# Mutating a nanobody against a UPF0033 domain-containing protein

Our target was a UPF0033 domain-containing protein from Betaproteobacteria.

Target sequence: MRLVRTVDCLGAMCPRPQLLTLKVLGEVEPGDVIEVVSDNPTAVEGFPALAQTLYCTHLATIRSGDSWQIYLRKGL

Starting nanobody, numbered sequentially along the chain: QVQLVESGGGLVQAEGSLRLSCLVSGDDFSDYLAGWYRQAPGKQREFVARINSNGRTSYADSVRGRFTISKDNSKKTLYLQMGSLQPEDTAVYYCRLAEYDLYWGQGTQVTVSS

In silico complex, binder last:
Amino acid sequence: MRLVRTVDCLGAMCPRPQLLTLKVLGEVEPGDVIEVVSDNPTAVEGFPALAQTLYCTHLATIRSGDSWQIYLRKGL
Amino acid sequence: QVQLVESGGGLVQAEGSLRLSCLVSGDDFSDYLAGWYRQAPGKQREFVARINSNGRTSYADSVRGRFTISKDNSKKTLYLQMGSLQPEDTAVYYCRLAEYDLYWGQGTQVTVSS
């Protein structure tokens, strides 16, 4: 896994997690993996669909206590 | 380049306490998502605790109530106060800085004897 960035979404409410993720995706290359760290379950539930819209592969969502790590690969 | 140096590990008896430190050199510490991870023999590395630039914290369920993460931006130091230690907490503990760059420490061994 070529993890290149982590997006800090702790404490962020929608739409900030989505906007922050989009910004970081613009800064990485196709094939790169980013990690999104969020404690907002509504935002977390929406990331698989968001990834599809953003031409990314949702690789995993891992719950760690009261937060989640979401792994997306920029697809192209 | 940023370097991360963990310290404070060692051998401790069950129910004991340790405080781990992670000294950050090279770059500004305050803007990173900082955290602790651990890896026990034969297991995958697992999340322990994290603290972001705004001071918001998150803990693994296995350590909540026993461990406290904190940081001192002026000393560029991340801390993990570990209390009520159990043999299951035995692991190499790594500090991590993340966001725009991803940095890991070399690890510090914590061994909890029964």
């Amino acid at each position: 896994m070529r993890l290149v960035r982590t997006v800090d979404c702790l404490g962020a409410m929608c739409p900030r997690p989505q906007l922050l993720t989009l910004k970081v995706l613009g800064e990485v290359e196709p094939g790169d993996v980013i990690e999104v760290v969020s404690d907002n379950p509504t935002a977390v539930e929406g990331f698989p669909a968001l990834a599809q819209t953003l031409y990314c592969t949702h690789l995993a969502t891992i719950r760690s206590g009261d937060s989640w790590q979401i792994y997306l690969r920029k697809g192209l | 380049q940023v370097q991360l140096v963990e310290s404070g590990g060692g051998l401790v008896q069950a129910e004991g306490s340790l405080r781990l430190s992670c000294l950050v050199s090279g770059d500004d510490f305050s803007d990173y998502l900082a955290g602790w991870y651990r890896q026990a023999p034969g297991k995958q590395r697992e999340f322990v605790a994290r603290i972001n630039s705004n001071g918001r914290t998150s803990y693994a369920d296995s350590v909540r109530g026993r461990f406290t993460i904190s940081k001192d931006n002026s000393k560029k130091t991340l801390y993990l106060q570990m209390g009520s230690l159990q043999p299951e907490d035995t692991a190499v503990y790594y500090c991590r800085l993340a966001e725009y760059d991803l940095y890991w420490g070399q690890g510090t061994q914590v061994t909890v004897s029964s």

Nothing here was measured; every structure and every effect on binding is a prediction.

## 1. L33→H

We began in the nanobody's CDR1 with L33→H, and the modelled interface deteriorated sharply. The leucine had rested against D8 and V37, both on target strands. With histidine, no reliable binding pose emerged, so we had no new contacts to inspect. A rigid, polar ring may be a poor substitute for leucine beside the target's hydrophobic V37.

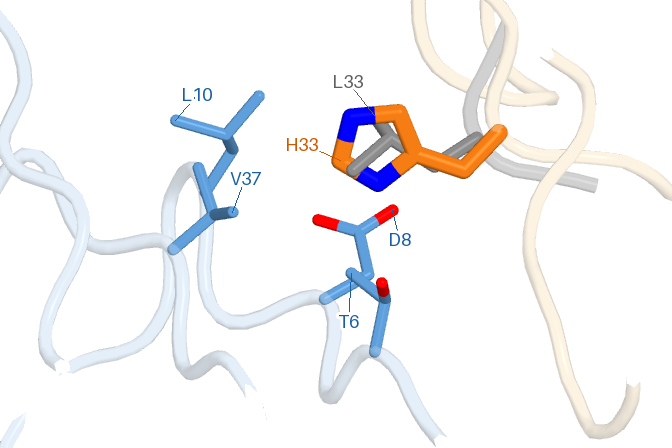
The L33→H site near target T6, D8, L10 and V37, with the old side chain in gray, the new one in orange and target residues in blue. These views use one predicted model apiece and draw its polar contacts as dashes; some don't hold up in repeat predictions, and the text doesn't count them.

## 2. S53→G

Next came S53→G in CDR2, which left computed binding about where it was. Serine had only grazed the target's D8, and glycine did the same. Apparently the hydroxyl contributed little, and we stayed with the starting design.

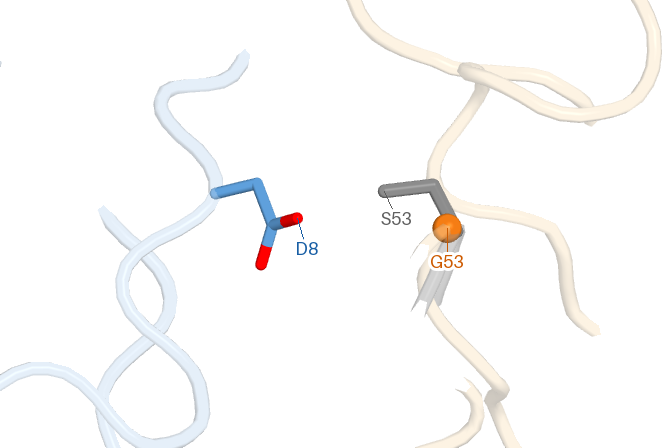
The S53→G mutation beside target D8.

## 3. L102→I

With L102→I in CDR3, the nanobody was predicted to bind better. Leucine had packed against the target's L3 and V4. Isoleucine kept both and also reached R5, while the backbone of the nanobody's Y100 gained a hydrogen bond to that same arginine.

These side chains are isomers, so think about shape. Isoleucine branches closer to the backbone and favors an extended chain, which may have seated CDR3 more snugly along the target. This design became the current lead.

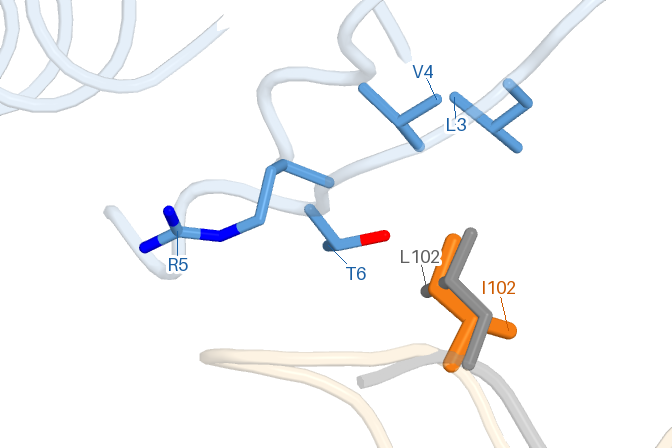
The L102→I mutation with target L3, V4, R5 and T6.

## 4. S58→G

Back in CDR2, S58→G performed about as well as the current lead in silico. Serine had made a hydrogen bond to the target's S67, whereas glycine merely brushed D66. The bond was evidently dispensable, perhaps because water can satisfy such hydroxyls just as well. We kept the serine.

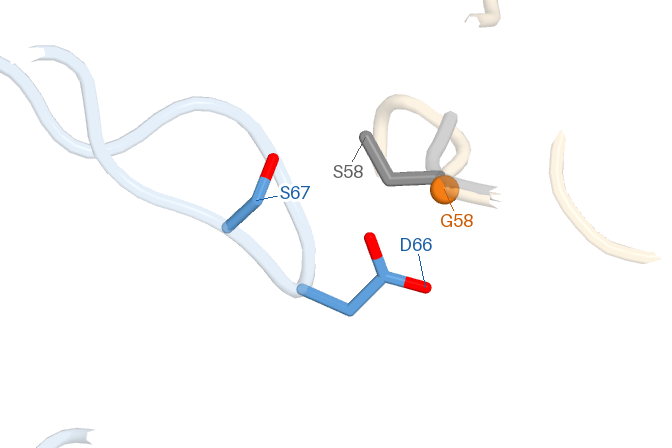
The S58→G mutation near target D66 and S67.

## 5. L33→Y

The mutation L33→Y sent computed binding far down. Tyrosine retained leucine's contacts with the target's D8 and V37 and added T6. Elsewhere, though, the backbone of the nanobody's Y59 lost its hydrogen bond to target D66. One reading is that the large ring wedged the partners apart enough to disturb another part of the interface.

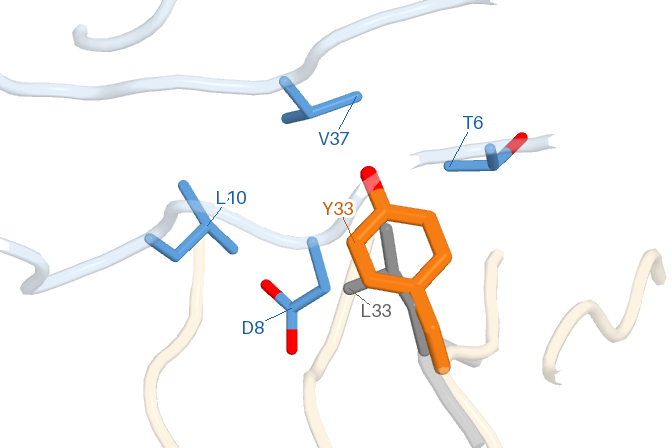
The L33→Y mutation among target T6, D8, L10 and V37.

## 6. I102→F

When we made I102→F, the design underperformed the current lead by a wide margin in silico. Phenylalanine covered the target's L3, V4 and R5, as isoleucine had, and extended to T6. Meanwhile, the hydrogen bond between the nanobody's Y100 backbone and target R5 disappeared. The ring was suitably hydrophobic, but probably too bulky for CDR3 to keep its fit.

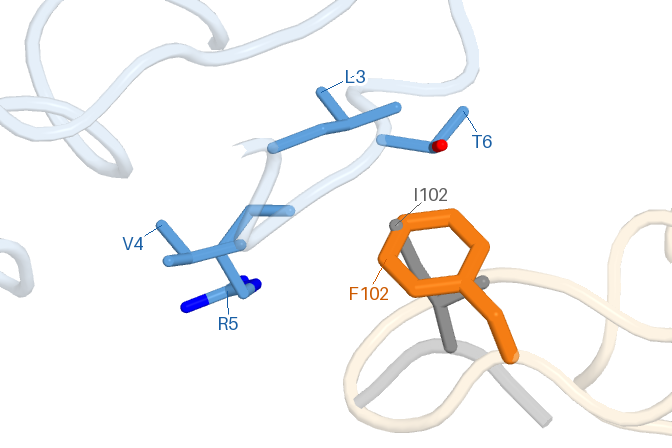
The I102→F mutation alongside target L3, V4, R5 and T6.

## 7. Y100→K/D101→M

This step changed neighboring CDR3 residues together, Y100→K/D101→M, and the modelled interface improved. Tyrosine had hydrogen-bonded through its backbone to the target's R5, while lysine made only glancing contact with V4 and R5. At position 101, neither aspartate nor methionine touched the target consistently.

The contacts did not explain the gain. The pair made the loop more positive and may have changed its preferred shape, but we could not credit either mutation alone. Both went forward in the current lead.

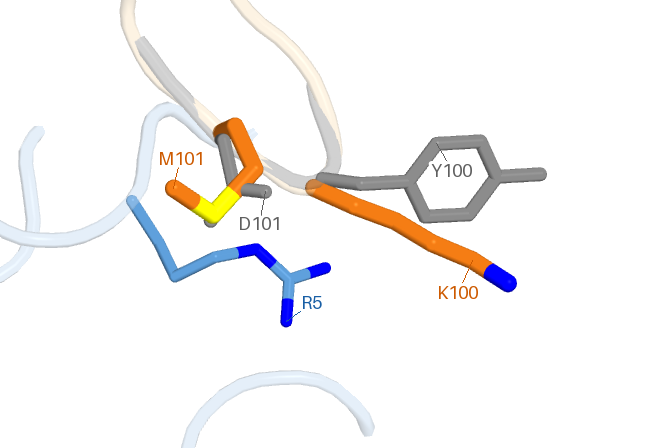
The Y100→K/D101→M mutations with target R5.

## 8. I102→F

We tried I102→F on this altered loop, and it was predicted to bind much worse. Once again, phenylalanine added the target's T6 to isoleucine's contacts with L3, V4 and R5. This time no bond was lost elsewhere, so the Y100 hydrogen bond could not be the whole explanation for step 6. A poor fit of the ring itself seemed more likely.

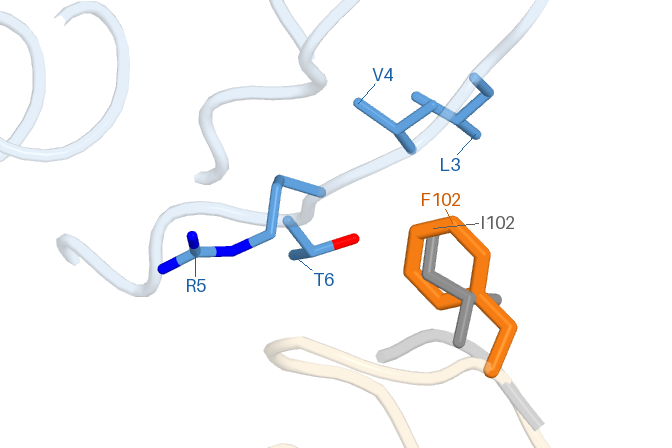
The I102→F mutation next to target L3, V4, R5 and T6.

## 9. E99→Q

Removing a CDR3 charge with E99→Q made no appreciable difference to computed binding. You might have expected a glutamate near the target's R5 to matter. But its hydrogen bond to R5 came from the backbone, and glutamine preserved it. The current lead kept E99.

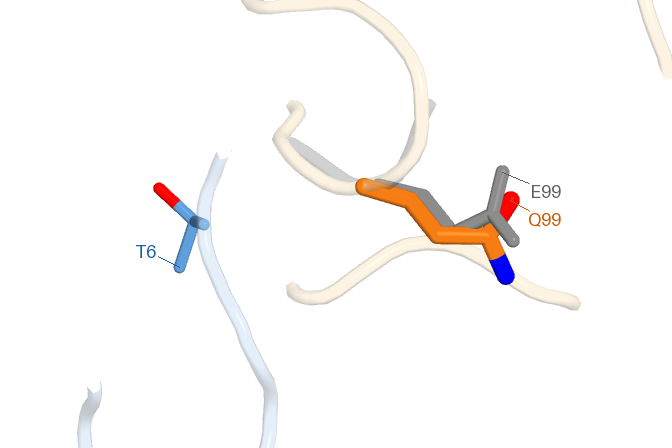
The E99→Q mutation near target T6.

## 10. E99→Y

With E99→Y, the modelled interface held roughly steady. Tyrosine made the same backbone hydrogen bond to the target's R5 as glutamate. Acidic, amide and aromatic side chains had now all served here, suggesting that the main chain did the work. Again we left E99 in place.

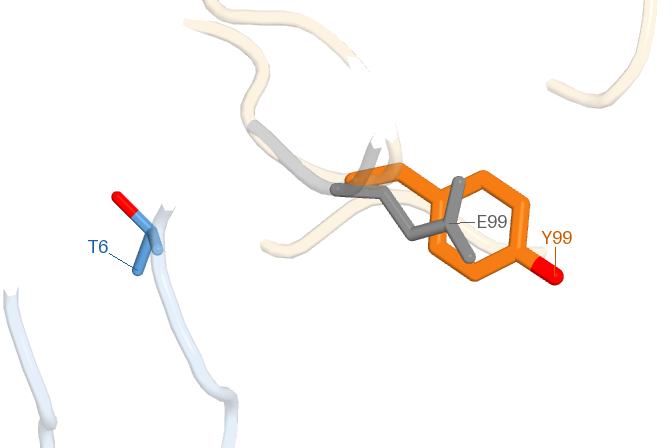
The E99→Y mutation near target T6.

## 11. R56→F/A98→N

Pairing a CDR2 mutation with one in CDR3, R56→F/A98→N, drove computed binding steeply down. Arginine had lain against the target's L10 and G11 and formed a salt bridge with D39. Phenylalanine kept the packing but had no charge to offer the aspartate. Asparagine, like alanine, sat against target T6, yet the neighboring E99 of the nanobody lost its backbone hydrogen bond to target R5.

The missing salt bridge could have been responsible, as could crowding at position 98. This step did not separate them.

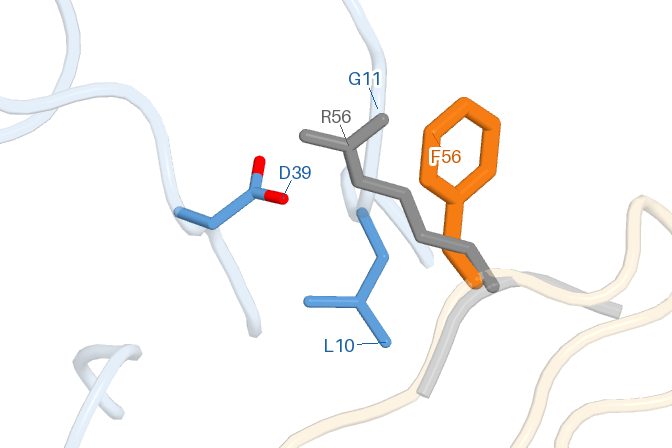
The R56→F mutation with target L10, G11 and D39.

## 12. K100→G

The K100→G variant underperformed the current lead in silico. Lysine had only skimmed the target's V4 and R5. Glycine made a backbone hydrogen bond to R5, but the one from the nanobody's E99 was lost. Glycine's flexibility may have let the loop settle less favorably, or the positive charge may have mattered. Either way, a residue with little direct contact was not freely replaceable.

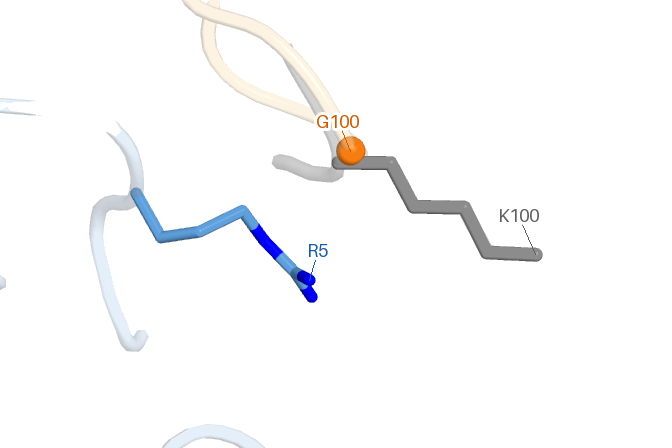
The K100→G mutation beside target R5.

## 13. L33→Y

We returned to L33→Y, now with K100 and M101 in the nanobody, and the modelled interface deteriorated severely. As before, tyrosine touched the target's T6 in addition to leucine's partners, D8 and V37. The casualty this time was the hydrogen bond from the nanobody's E99 backbone to target R5. Losing a different bond on each occasion suggested that the ring strained the overall fit.

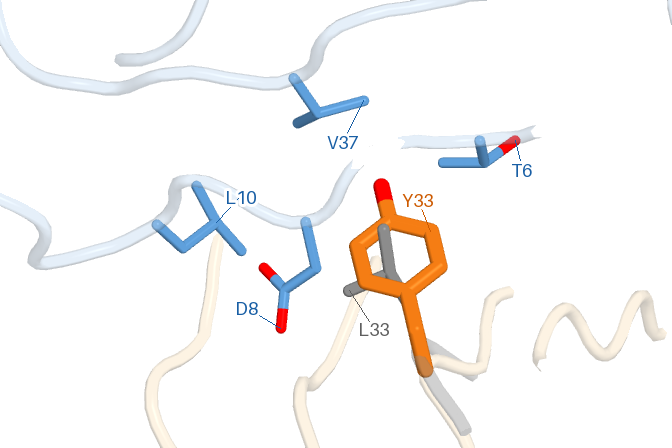
The L33→Y mutation facing target T6, D8, L10 and V37.

## 14. R96→N

At the base of CDR3, R96→N gave a design predicted to bind far worse. Arginine had hydrogen-bonded to the target's T6 and formed a salt bridge with E35, linking neighboring strands. Asparagine made no lasting contact at all. It is polar, but short and neutral, so this site seemed to need arginine's reach, its charge, or both.

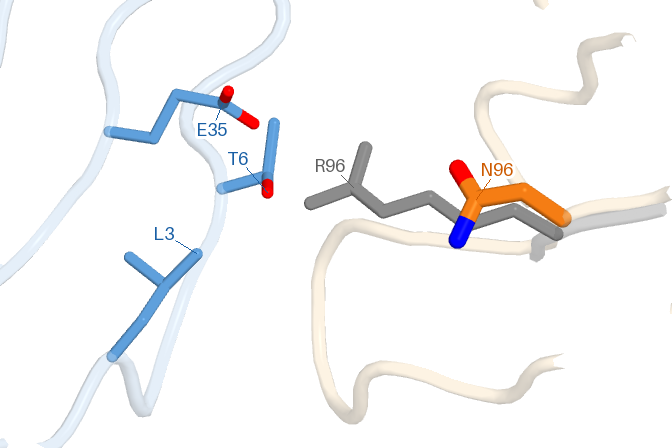
The R96→N mutation with target L3, T6 and E35.

## 15. I102→Y

Computed binding went down with I102→Y. Tyrosine kept isoleucine's packing against the target's L3, V4 and R5 and added T6. It also hydrogen-bonded to T6 and to the backbone of R5 and T6. Elsewhere in the nanobody, E99 gained a salt bridge with target R5, while A98 lost its contact with T6.

On paper that looked like a richer interface. The polar bonds may explain why tyrosine cost less than phenylalanine, but they apparently did not repay the price of fitting a ring here.

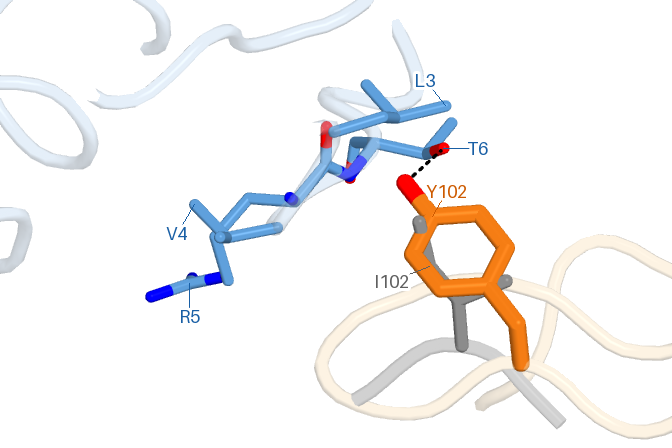
The I102→Y mutation against target L3, V4, R5 and T6.

## 16. L33→F

With L33→F, the design was predicted to bind worse than the current lead. Phenylalanine spread beyond leucine's partners, target D8 and V37, onto T6 and L10. The nanobody's S58 gained contact with L10, but its N52 stopped packing against L10 and its A98 against T6.

The ring seemed to displace its neighbors. It did less harm than histidine or tyrosine, which suggested that this position disliked rings, and polar ones especially.

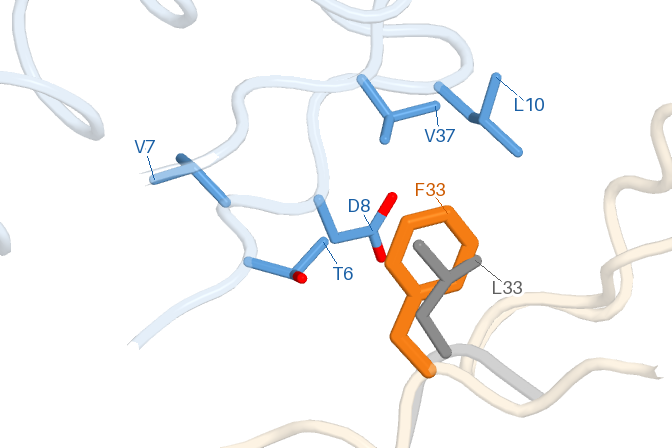
The L33→F mutation with target T6, V7, D8, L10 and V37.

## 17. S58→R

The CDR2 mutation S58→R outperformed the current lead in silico. Serine had been hydrogen-bonding to the target's D66 and S67. Arginine packed against both, reached L10 and D39, and formed salt bridges with D39 and D66. The nanobody's R50 also gained a hydrogen bond to target Q69.

Recall that glycine here had changed little. Serine probably left an opportunity unused, whereas a long, positive side chain could span the aspartates on separate target loops. We carried R58 into the current lead.

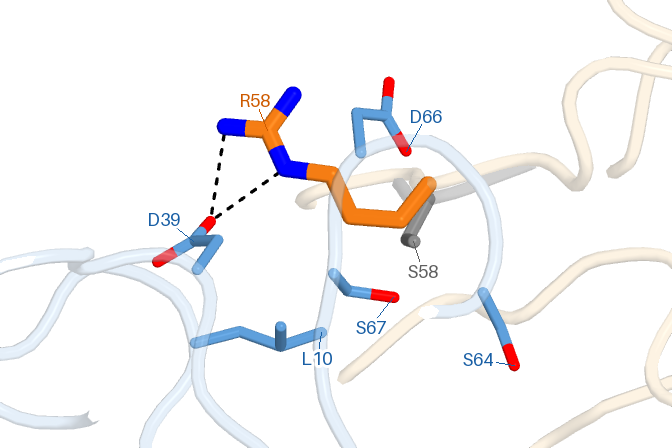
The S58→R mutation among target L10, D39, S64, D66 and S67.

## 18. K100→Y/I102→L

Restoring the starting residues at two CDR3 positions, K100→Y/I102→L, made the modelled interface deteriorate greatly. Tyrosine packed against the target's R5, where lysine had only brushed V4 and R5. Leucine touched the same target residues as isoleucine: L3, V4 and R5.

Those contacts offered no clear reason for the drop. It agreed with steps 3 and 7, but we could not divide the blame between the mutations, and neither was kept.

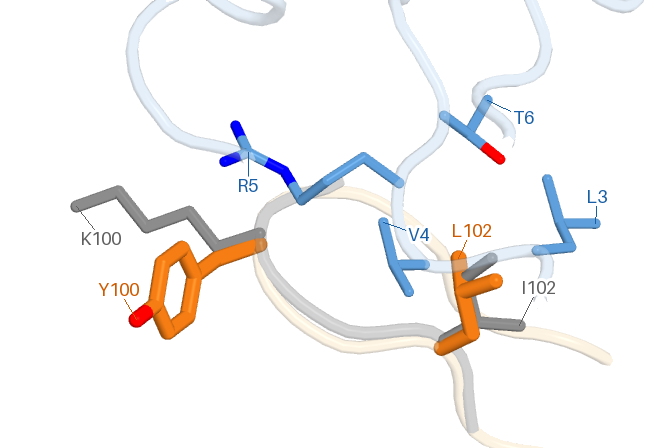
The K100→Y/I102→L mutations with target L3, V4, R5 and T6.

## The resulting design

The best design was the one from step 17, carrying S58→R/Y100→K/D101→M/L102→I. It was predicted to bind far better than the starting nanobody, and its interface was modelled with confidence.

Final sequence: QVQLVESGGGLVQAEGSLRLSCLVSGDDFSDYLAGWYRQAPGKQREFVARINSNGRTRYADSVRGRFTISKDNSKKTLYLQMGSLQPEDTAVYYCRLAEKMIYWGQGTQVTVSS

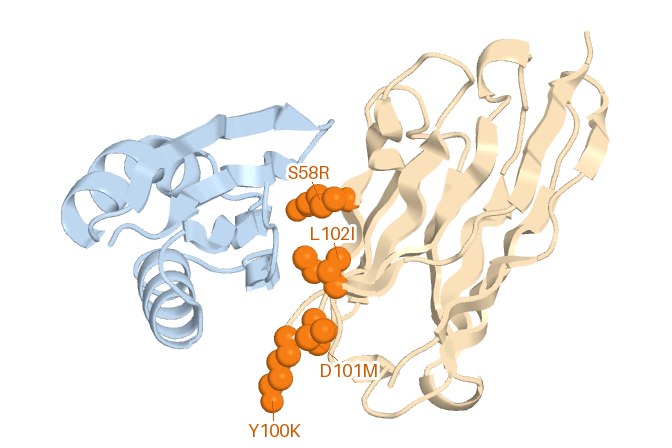
The whole final complex, with the target in pale blue, the nanobody in pale orange and the side chains that differ from the start as orange spheres.

So what did this target want from a binder? First, the predictions favored long, positive side chains facing its acidic residues. The nanobody's R96 paired with target E35, and its R58 with D39 and D66. Its R56 also bridged to D39 and its R64 to D66, though R56 was changed only in a pair and R64 never. Around these sat other untested nanobody contacts: R50 with target L10, V37, S67 and Q69, N52 with D8 and L10, F47 with S64, and the Y59 backbone with D66.

Second, they favored aliphatic side chains of moderate size: leucine at nanobody position 33, against target D8 and V37, and isoleucine at 102, against target L3, V4 and R5. In CDR3, K100 and M101 were favored as a pair, and position 99 tolerated varied side chains while its backbone held target R5.

Finally, the predictions argued against a short, neutral residue at nanobody position 96, glycine at 100, and the combination of F56 with N98. Most consistently, they argued against rings at 33 and 102, even when those rings touched more of the target.